# Fitting a helical minibinder to an Eikenella DUF3168 protein

A helix that displays greasy and charged side chains next to each other poses an awkward chemical problem. A binder has to cover the hydrophobic groups while leaving the charges beside them either in water or paired with a suitable partner. The site on this DUF3168 domain-containing protein from Eikenella was such a surface, with leucines and a valine set among serines, arginines, a glutamate and a lysine.

Target sequence: MEKTIIDAIRSALPTVEVYHDFAPDDAGSPLVVLQRVGGAGNLFMDNATPGGYQIRLQLAVWAVSRLEAVSLSLRIEKALAALPGVAPIGAAQADYDPDTELRGMRQDFYVLE

Starting minibinder, 86 residues: SEEEEIEAARDTLEALLLGVLILLRRGVPEEEIKEDLAELIEEVEGIEEIAPEIGRYIAEVAEEDPEYRERFKELAREVFRDAGLL

Predicted starting complex, target first:
């Protein structure tokens, strides 16, 4: 399922690099980092998907400008919401990395496997 | 393909305009938003092919928030006009 998520992001954002867990030190901007931040909980799926497993993924978009980061996060949300078994958990939240001076938008998604 | 590039340009345009509206609501200074938008639209491949649609996209996104409708329209129109796309 994570491969399907990565492929959807790359298809929607072909000029943006997508990294799993970490971006390398020489990564350019804009970039996306995907990481698994939780899972195996059944709280949201007890009523709808007996026996299914729920994964929580976090996407962080990093860009030079806040507008670019917001724009890219909206395009990611649209692309992932179109996938079966994928739903955003709330809206993207702003972040800032003082070391790289990049502006971030961080959003979590529930994913059924 | 050229069709995929044009559709990607439409998706990018819509996302940029929604982003502008969001930042206006959050109180980001208008001059910062204009500068970022002007830079980003220069990088959108196929933007010239969808230029006749830009005014419609601005009007449609503006209806998302009546409180910021007029400020949003003025900001977006200024940037696209200065870029020769309106």
């Amino acid at each position: 399922m994570e491969k399907t998520i990565i492929d959807a992001i790359r298809s929607a954002l072909p000029t943006v690099e997508v990294y799993h867990d970490f971006a390398p030190d020489d990564a350019g901007s804009p970039l996306v980092v995907l990481q698994r931040v939780g899972g195996a909980g059944n709280l949201f799926m007890d009523n709808a998907t007996p026996g299914g497993y729920q994964i929580r993924l976090q996407l962080a978009v990093w860009a030079v400008s806040r507008l670019e980061a917001v724009s890219l996060s909206l395009r990611i949300e649209k692309a992932l919401a179109a996938l079966p078994g994928v739903a955003p958990i709330g809206a993207a939240q702003a972040d800032y990395d003082p070391d790289t001076e990049l502006r971030g938008m961080r959003q979590d998604f529930y994913v059924l496997e | 393909s050229e069709e995929e590039e044009i559709e990607a340009a439409r998706d990018t345009l819509e996302a940029l305009l929604l982003g502008v509206l969001i930042l206006l609501r959050r109180g980001v200074p208008e001059e910062e938003i204009k500068e970022d938008l002007a830079e980003l639209i220069e990088e959108v491949e196929g933007i010239e092919e969808i230029a006749p649609e830009i005014g419609r996209y601005i009007a449609e996104v503006a209806e998302e928030d009546p409180e910021y409708r007029e400020r949003f329209k003025e900001l977006a129109r200024e940037v696209f006009r200065d870029a020769g796309l309106l």

All structures and binding effects described here were computed, and none has been tested by experiment.

In the starting model, binder helix 1 ran along the target from K78 and R75, past S71, to L67 and R66. Binder helix 2 met the target at S65, L67 and E68. Each design below was made from the template, meaning the best design up to that point, and was compared with it.

## 1. L37I

The replacement L37I, in binder helix 2, greatly reduced predicted binding. L37 had rested against target L67, whereas the isoleucine version could not be placed on the target with confidence. Isoleucine is as large as leucine but branches closer to the backbone, so the shape of this side chain may have mattered as well as its greasiness.

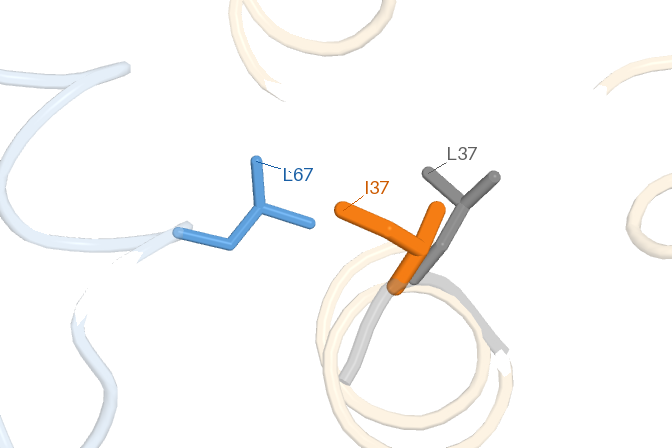
L37I laid onto the template's pose near target L67, with the old side chain gray, the new one orange and the target blue. Here and below, any dashes link polar atoms that lie close in one sampled model; the discussion ignores those that don't recur across predictions.

## 2. L16I

With L16I in helix 1, predicted binding was essentially unchanged, and the template kept its leucine. L16 had sat against target S71, while I16 only grazed S71 and L67. This position apparently had more tolerance for a shifted branch than position 37.

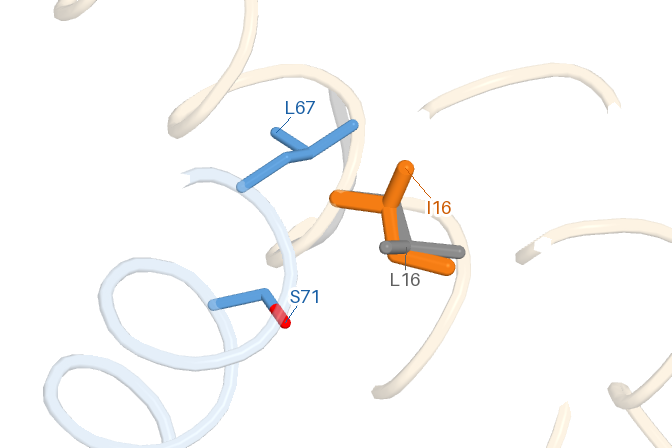
L16I beside target L67 and S71.

## 3. L16F+L37I+L40R

The combination L16F+L37I+L40R came out far behind in the prediction. In the template, binder L16 met target S71, L37 met L67, and L40 covered L67 and E68. No reliable binding arrangement emerged after the change. A bulky ring at 16 or a charge at 40 could have interfered, but L37I had already been very damaging alone, so neither could be judged separately.

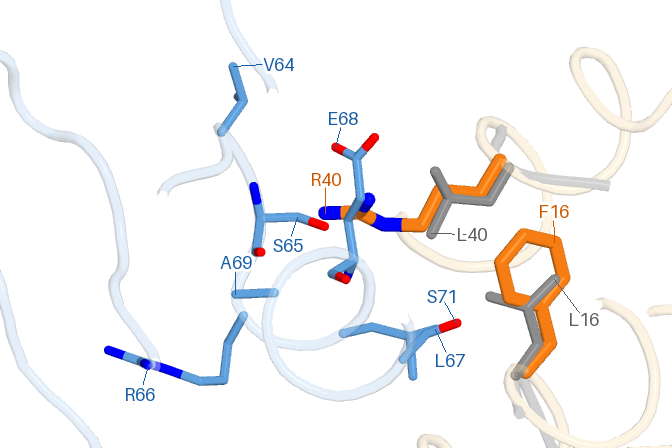
L40R and L16F overlaid on the template's pose, with target residues V64 through A69 and S71.

## 4. A8E+A15S+L37V

A8E+A15S+L37V was computed to be strongly unfavorable. Binder A8 had no consistent partner, but A15 nestled against target S71 and R75, and L37 against L67. The new design's position on the target was uncertain. Serine may have brought a hydroxyl into a snug spot, and valine shares isoleucine's early branch while being shorter, though the individual effects were not separated.

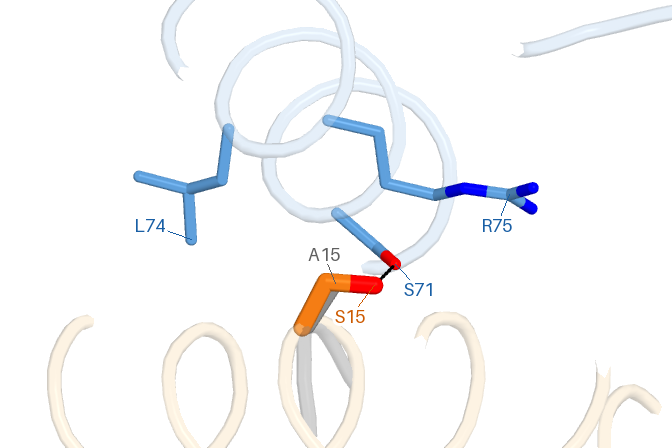
A15S with target S71, L74 and R75.

## 5. G19V

G19V, in helix 1, was predicted to be very harmful. The glycine had lain just within reach of target L67, V70 and L74, and with valine the model found no convincing complex. Adding a hydrophobic group near such residues can look attractive, but the absence of a side chain probably let the binder and target helices approach closely.

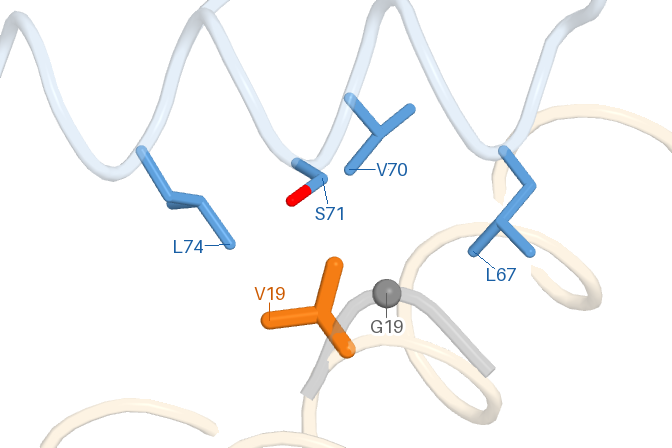
G19V among target L67, V70, S71 and L74.

## 6. L18D+D36L+L37A

Predicted binding fell sharply with L18D+D36L+L37A. Binder L18 had brushed target L74, D36 had leaned on S65 and L67, and L37 had also met L67. The resulting model was too uncertain to show new contacts. Shrinking L37 plausibly left target L67 less covered, and aspartate is a poor helix former at 18, but any of the replacements could have contributed.

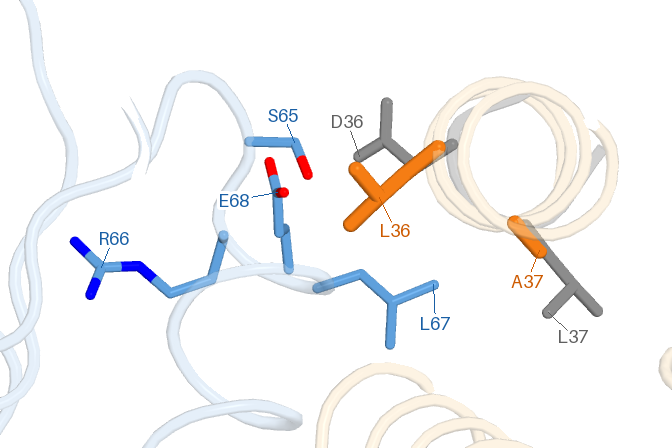
D36L and L37A superimposed on the template's pose beside target S65, R66, L67 and E68.

## 7. R26K

R26K, in helix 1, improved predicted binding, and this design became the template. The arginine had made glancing contact with target A94 and M105, while the lysine made no lasting contact with the target. The replacement kept the positive charge and removed the broad guanidinium group. The contacts did not explain the gain.

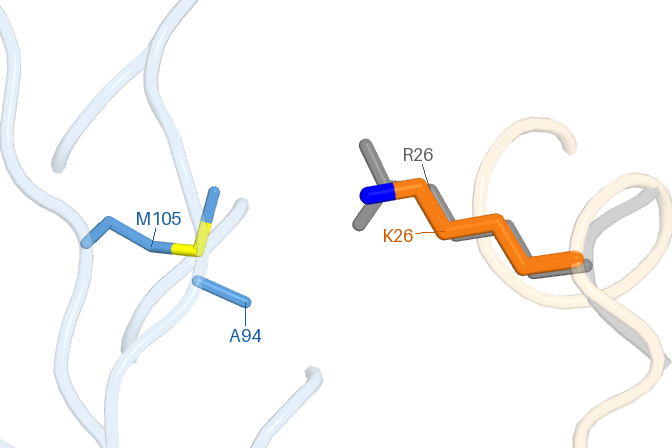
R26K with target A94 and M105.

## 8. L18R

The helix 1 replacement L18R was predicted to be harmless, with no clear benefit, and was not adopted. Arginine skimmed target L74 much as leucine had. Position 18 probably lay at the rim of the interface, where a long side chain could keep its charged tip in water.

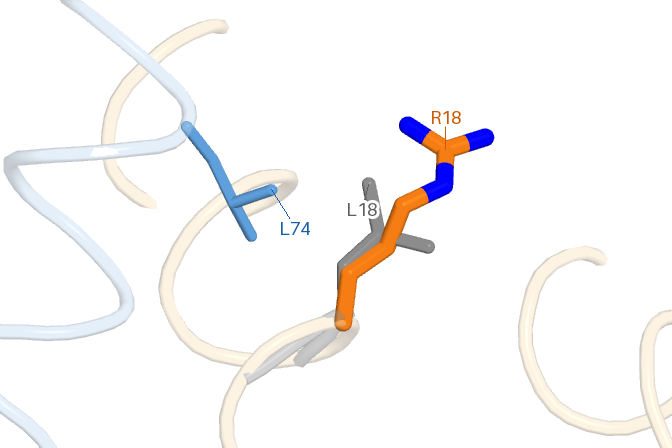
L18R next to target L74.

## 9. A15Q+G19N+L23E

A15Q+G19N+L23E, all in helix 1, was highly unfavorable in the computation. Binder A15 had fitted against target S71 and R75, G19 had lain near L67, V70 and L74, and L23 had pressed on R66 and L67. The altered binder had no well-defined placement. Likely causes were crowding at the small positions and the cost of burying polar groups against hydrophobic ones.

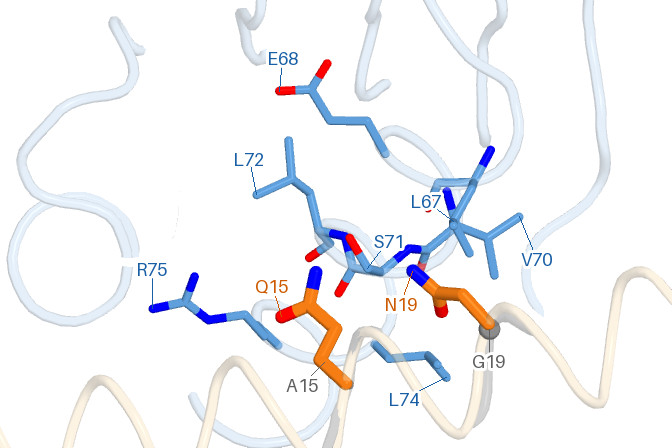
A15Q and G19N laid onto the template's pose, with target L67, E68, V70, S71, L72, L74 and R75.

## 10. A8I+L18R+E42A

A8I+L18R+E42A came out ahead in the prediction, and all three replacements joined R26K in the template. Binder A8 had by now been lightly touching target R75, whereas I8 settled against P14 in a target loop. R18 still only brushed target L74, and position 42 in helix 2 had no steady target contact as either glutamate or alanine.

The hydrophobic contact between isoleucine and the proline ring was a plausible source of the gain, especially as L18R alone had changed little. However, alanine could also have stabilized helix 2, and no design separated these effects.

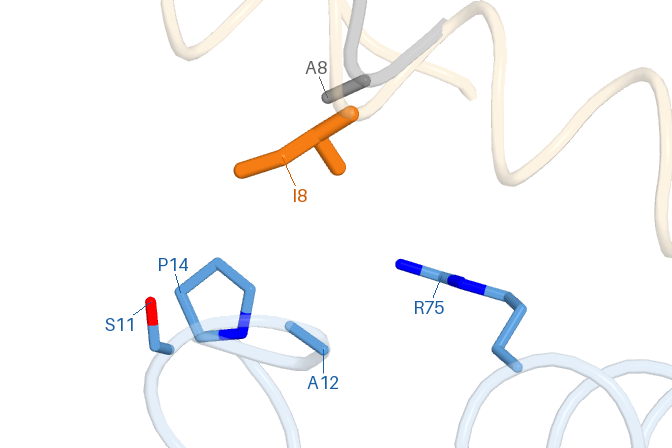
A8I with target S11, A12, P14 and R75.

## 11. A15E+L40Y+E48R

Predicted binding was much reduced by A15E+L40Y+E48R. Binder A15 had contacted target S71 and R75, L40 had contacted L67 and E68, and E48 in helix 3 had no regular target partner. No trustworthy complex was obtained. Although glutamate near target R75 might suggest a salt bridge, position 15 may have lacked the room. The other replacements could equally have been responsible.

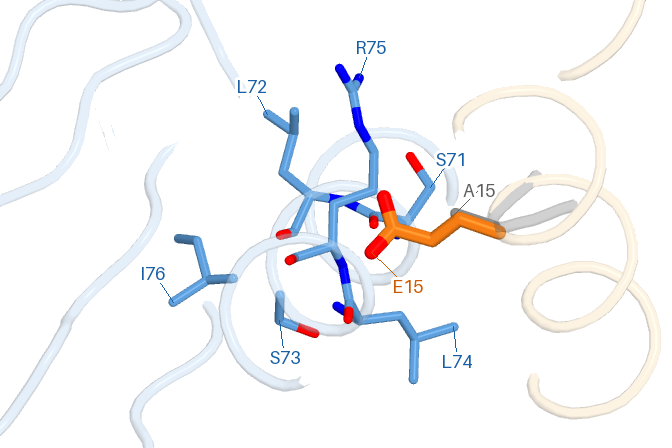
A15E overlaid on the template's pose beside target residues S71 through I76.

## 12. L23G

L23G, in helix 1, landed far behind the template in the prediction. The leucine had lain across target R66 and L67, and without it the binder had no clear docking position. Glycine removes the whole hydrophobic side chain and makes a helix more flexible, and both effects probably counted.

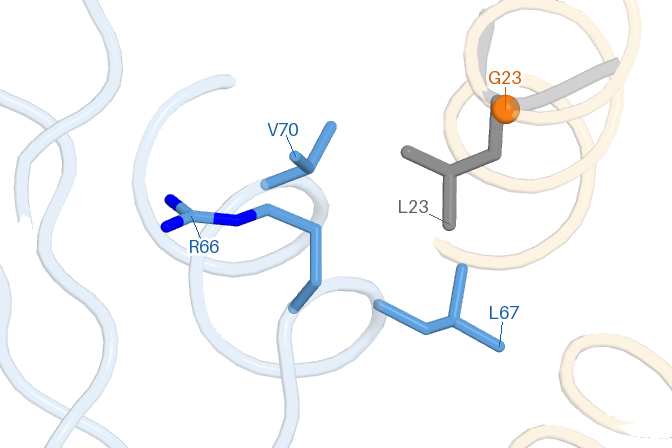
L23G placed on the template's pose, with target R66, L67 and V70.

## 13. V20W

V20W, also in helix 1, was predicted to be severely harmful. Valine had been part of the cluster around target L67, while the tryptophan design could not be reliably positioned. With binder L23, L37 and L40 gathered around the same leucine, there was probably no space for an indole ring.

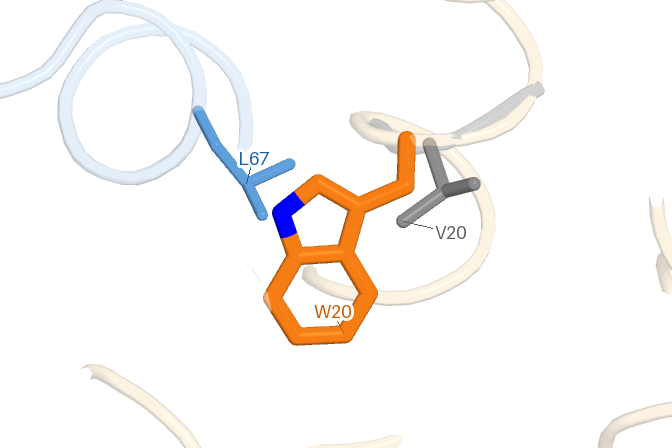
V20W superimposed on the template's pose near target L67.

## 14. E14Q+I22V+L23V

E14Q+I22V+L23V reduced predicted binding, plainly but less drastically. In the current template, binder E14 formed a salt bridge with target K78, and I22 rested on L74. Neutral Q14 lost that pairing, V22 met target V70 instead, and V23 kept the leucine's contacts with R66 and L67. The missing charge pair, the smaller hydrophobic side chains or both could account for the decline.

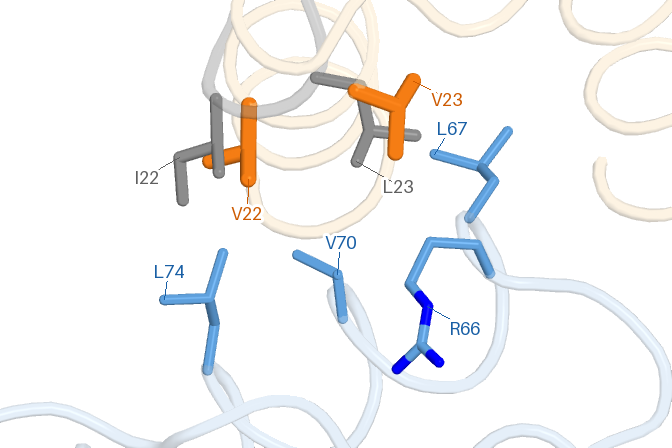
L23V and I22V with target R66, L67, V70 and L74.

## 15. D36M

In helix 2, D36M was computed to be very unfavorable. Aspartate had sat against target S65 and L67, and methionine left the binding arrangement unresolved. Together with the design containing D36L, this suggested that a short polar side chain suited the start of the target helix better than a greasy one, despite the nearby leucine.

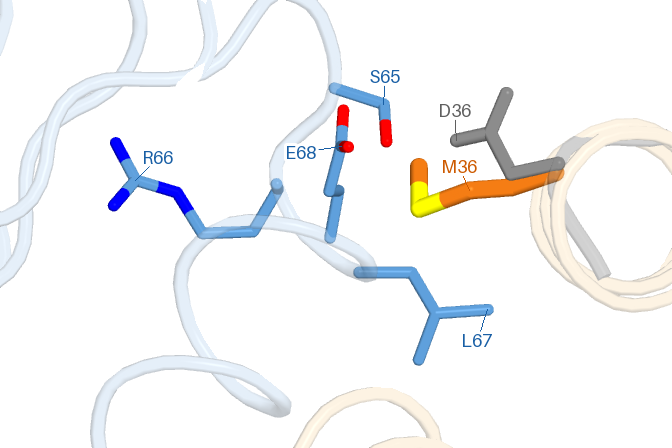
D36M laid onto the template's pose beside target S65, R66, L67 and E68.

## 16. I22A+L40E+V44I

I22A+L40E+V44I caused a large drop in predicted binding. Binder I22 had rested on target L74, but A22 only just reached V70. L40 had covered target L67 and E68, whereas E40 lost L67 and lay against E68, bringing negative charges together. Binder loop position 44 had no steady target contact before or after.

Charge repulsion and lost hydrophobic cover were the likely costs, and a new contact between binder L16 and target L67 did not make up for them.

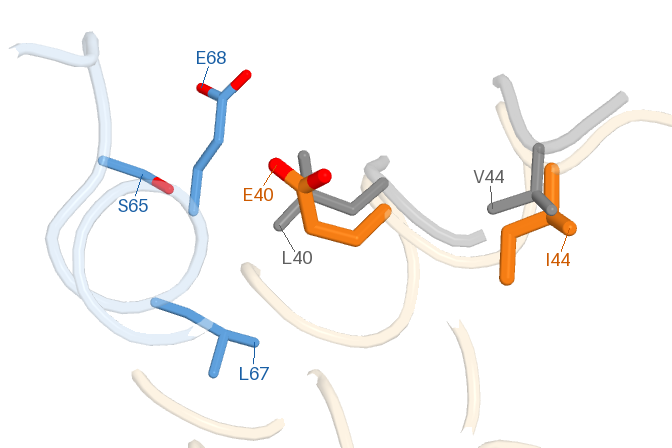
L40E and V44I with target S65, L67 and E68.

## What the predictions favored

The best design overall was design 10, carrying A8I+L18R+R26K+E42A. It came out far ahead of the starting binder in the prediction, with a confidently modeled interface.

Final sequence: SEEEEIEIARDTLEALLRGVLILLRKGVPEEEIKEDLAELIAEVEGIEEIAPEIGRYIAEVAEEDPEYRERFKELAREVFRDAGLL

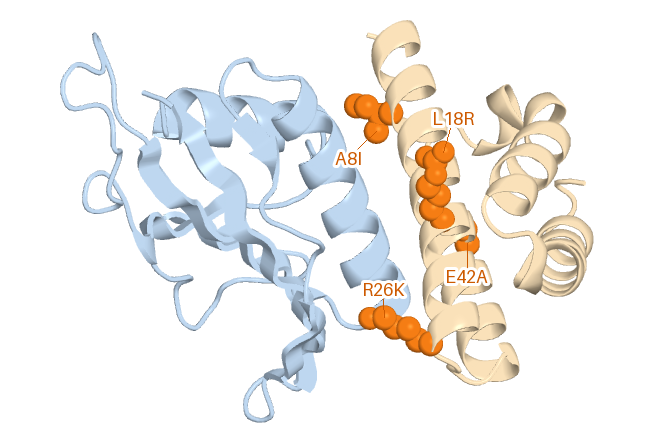
The final complex, with the target pale blue, the binder pale orange and side chains that differ from the start shown as orange spheres.

The predictions favored a closely fitted hydrophobic cradle for target L67, built from binder V20, L23, L37 and L40, with the short, polar D36 at its edge. Medium-sized aliphatic side chains suited this cradle, and position 37 preferred leucine even to its isomer. Along helix 1, the favored design kept A15 and G19 small, with L16 against target S71 and I22 against L74. The evidence for staying small was direct at 19, but at 15 it came only from combined replacements.

Polar contacts flanked this core: binder D11 and E14 paired with target K78, and T12 hydrogen-bonded to R75. The predicted gains came from changes outside the core, namely lysine at 26 and the combination that placed I8 against target P14. Position 16 tolerated isoleucine, and position 18 tolerated arginine.

The models argued against adding bulk at binder positions 19 or 20, stripping the side chain from 23, making 36 greasy or moving the branch at 37. Less directly, they also warned against placing a negative charge at 40, beside target E68.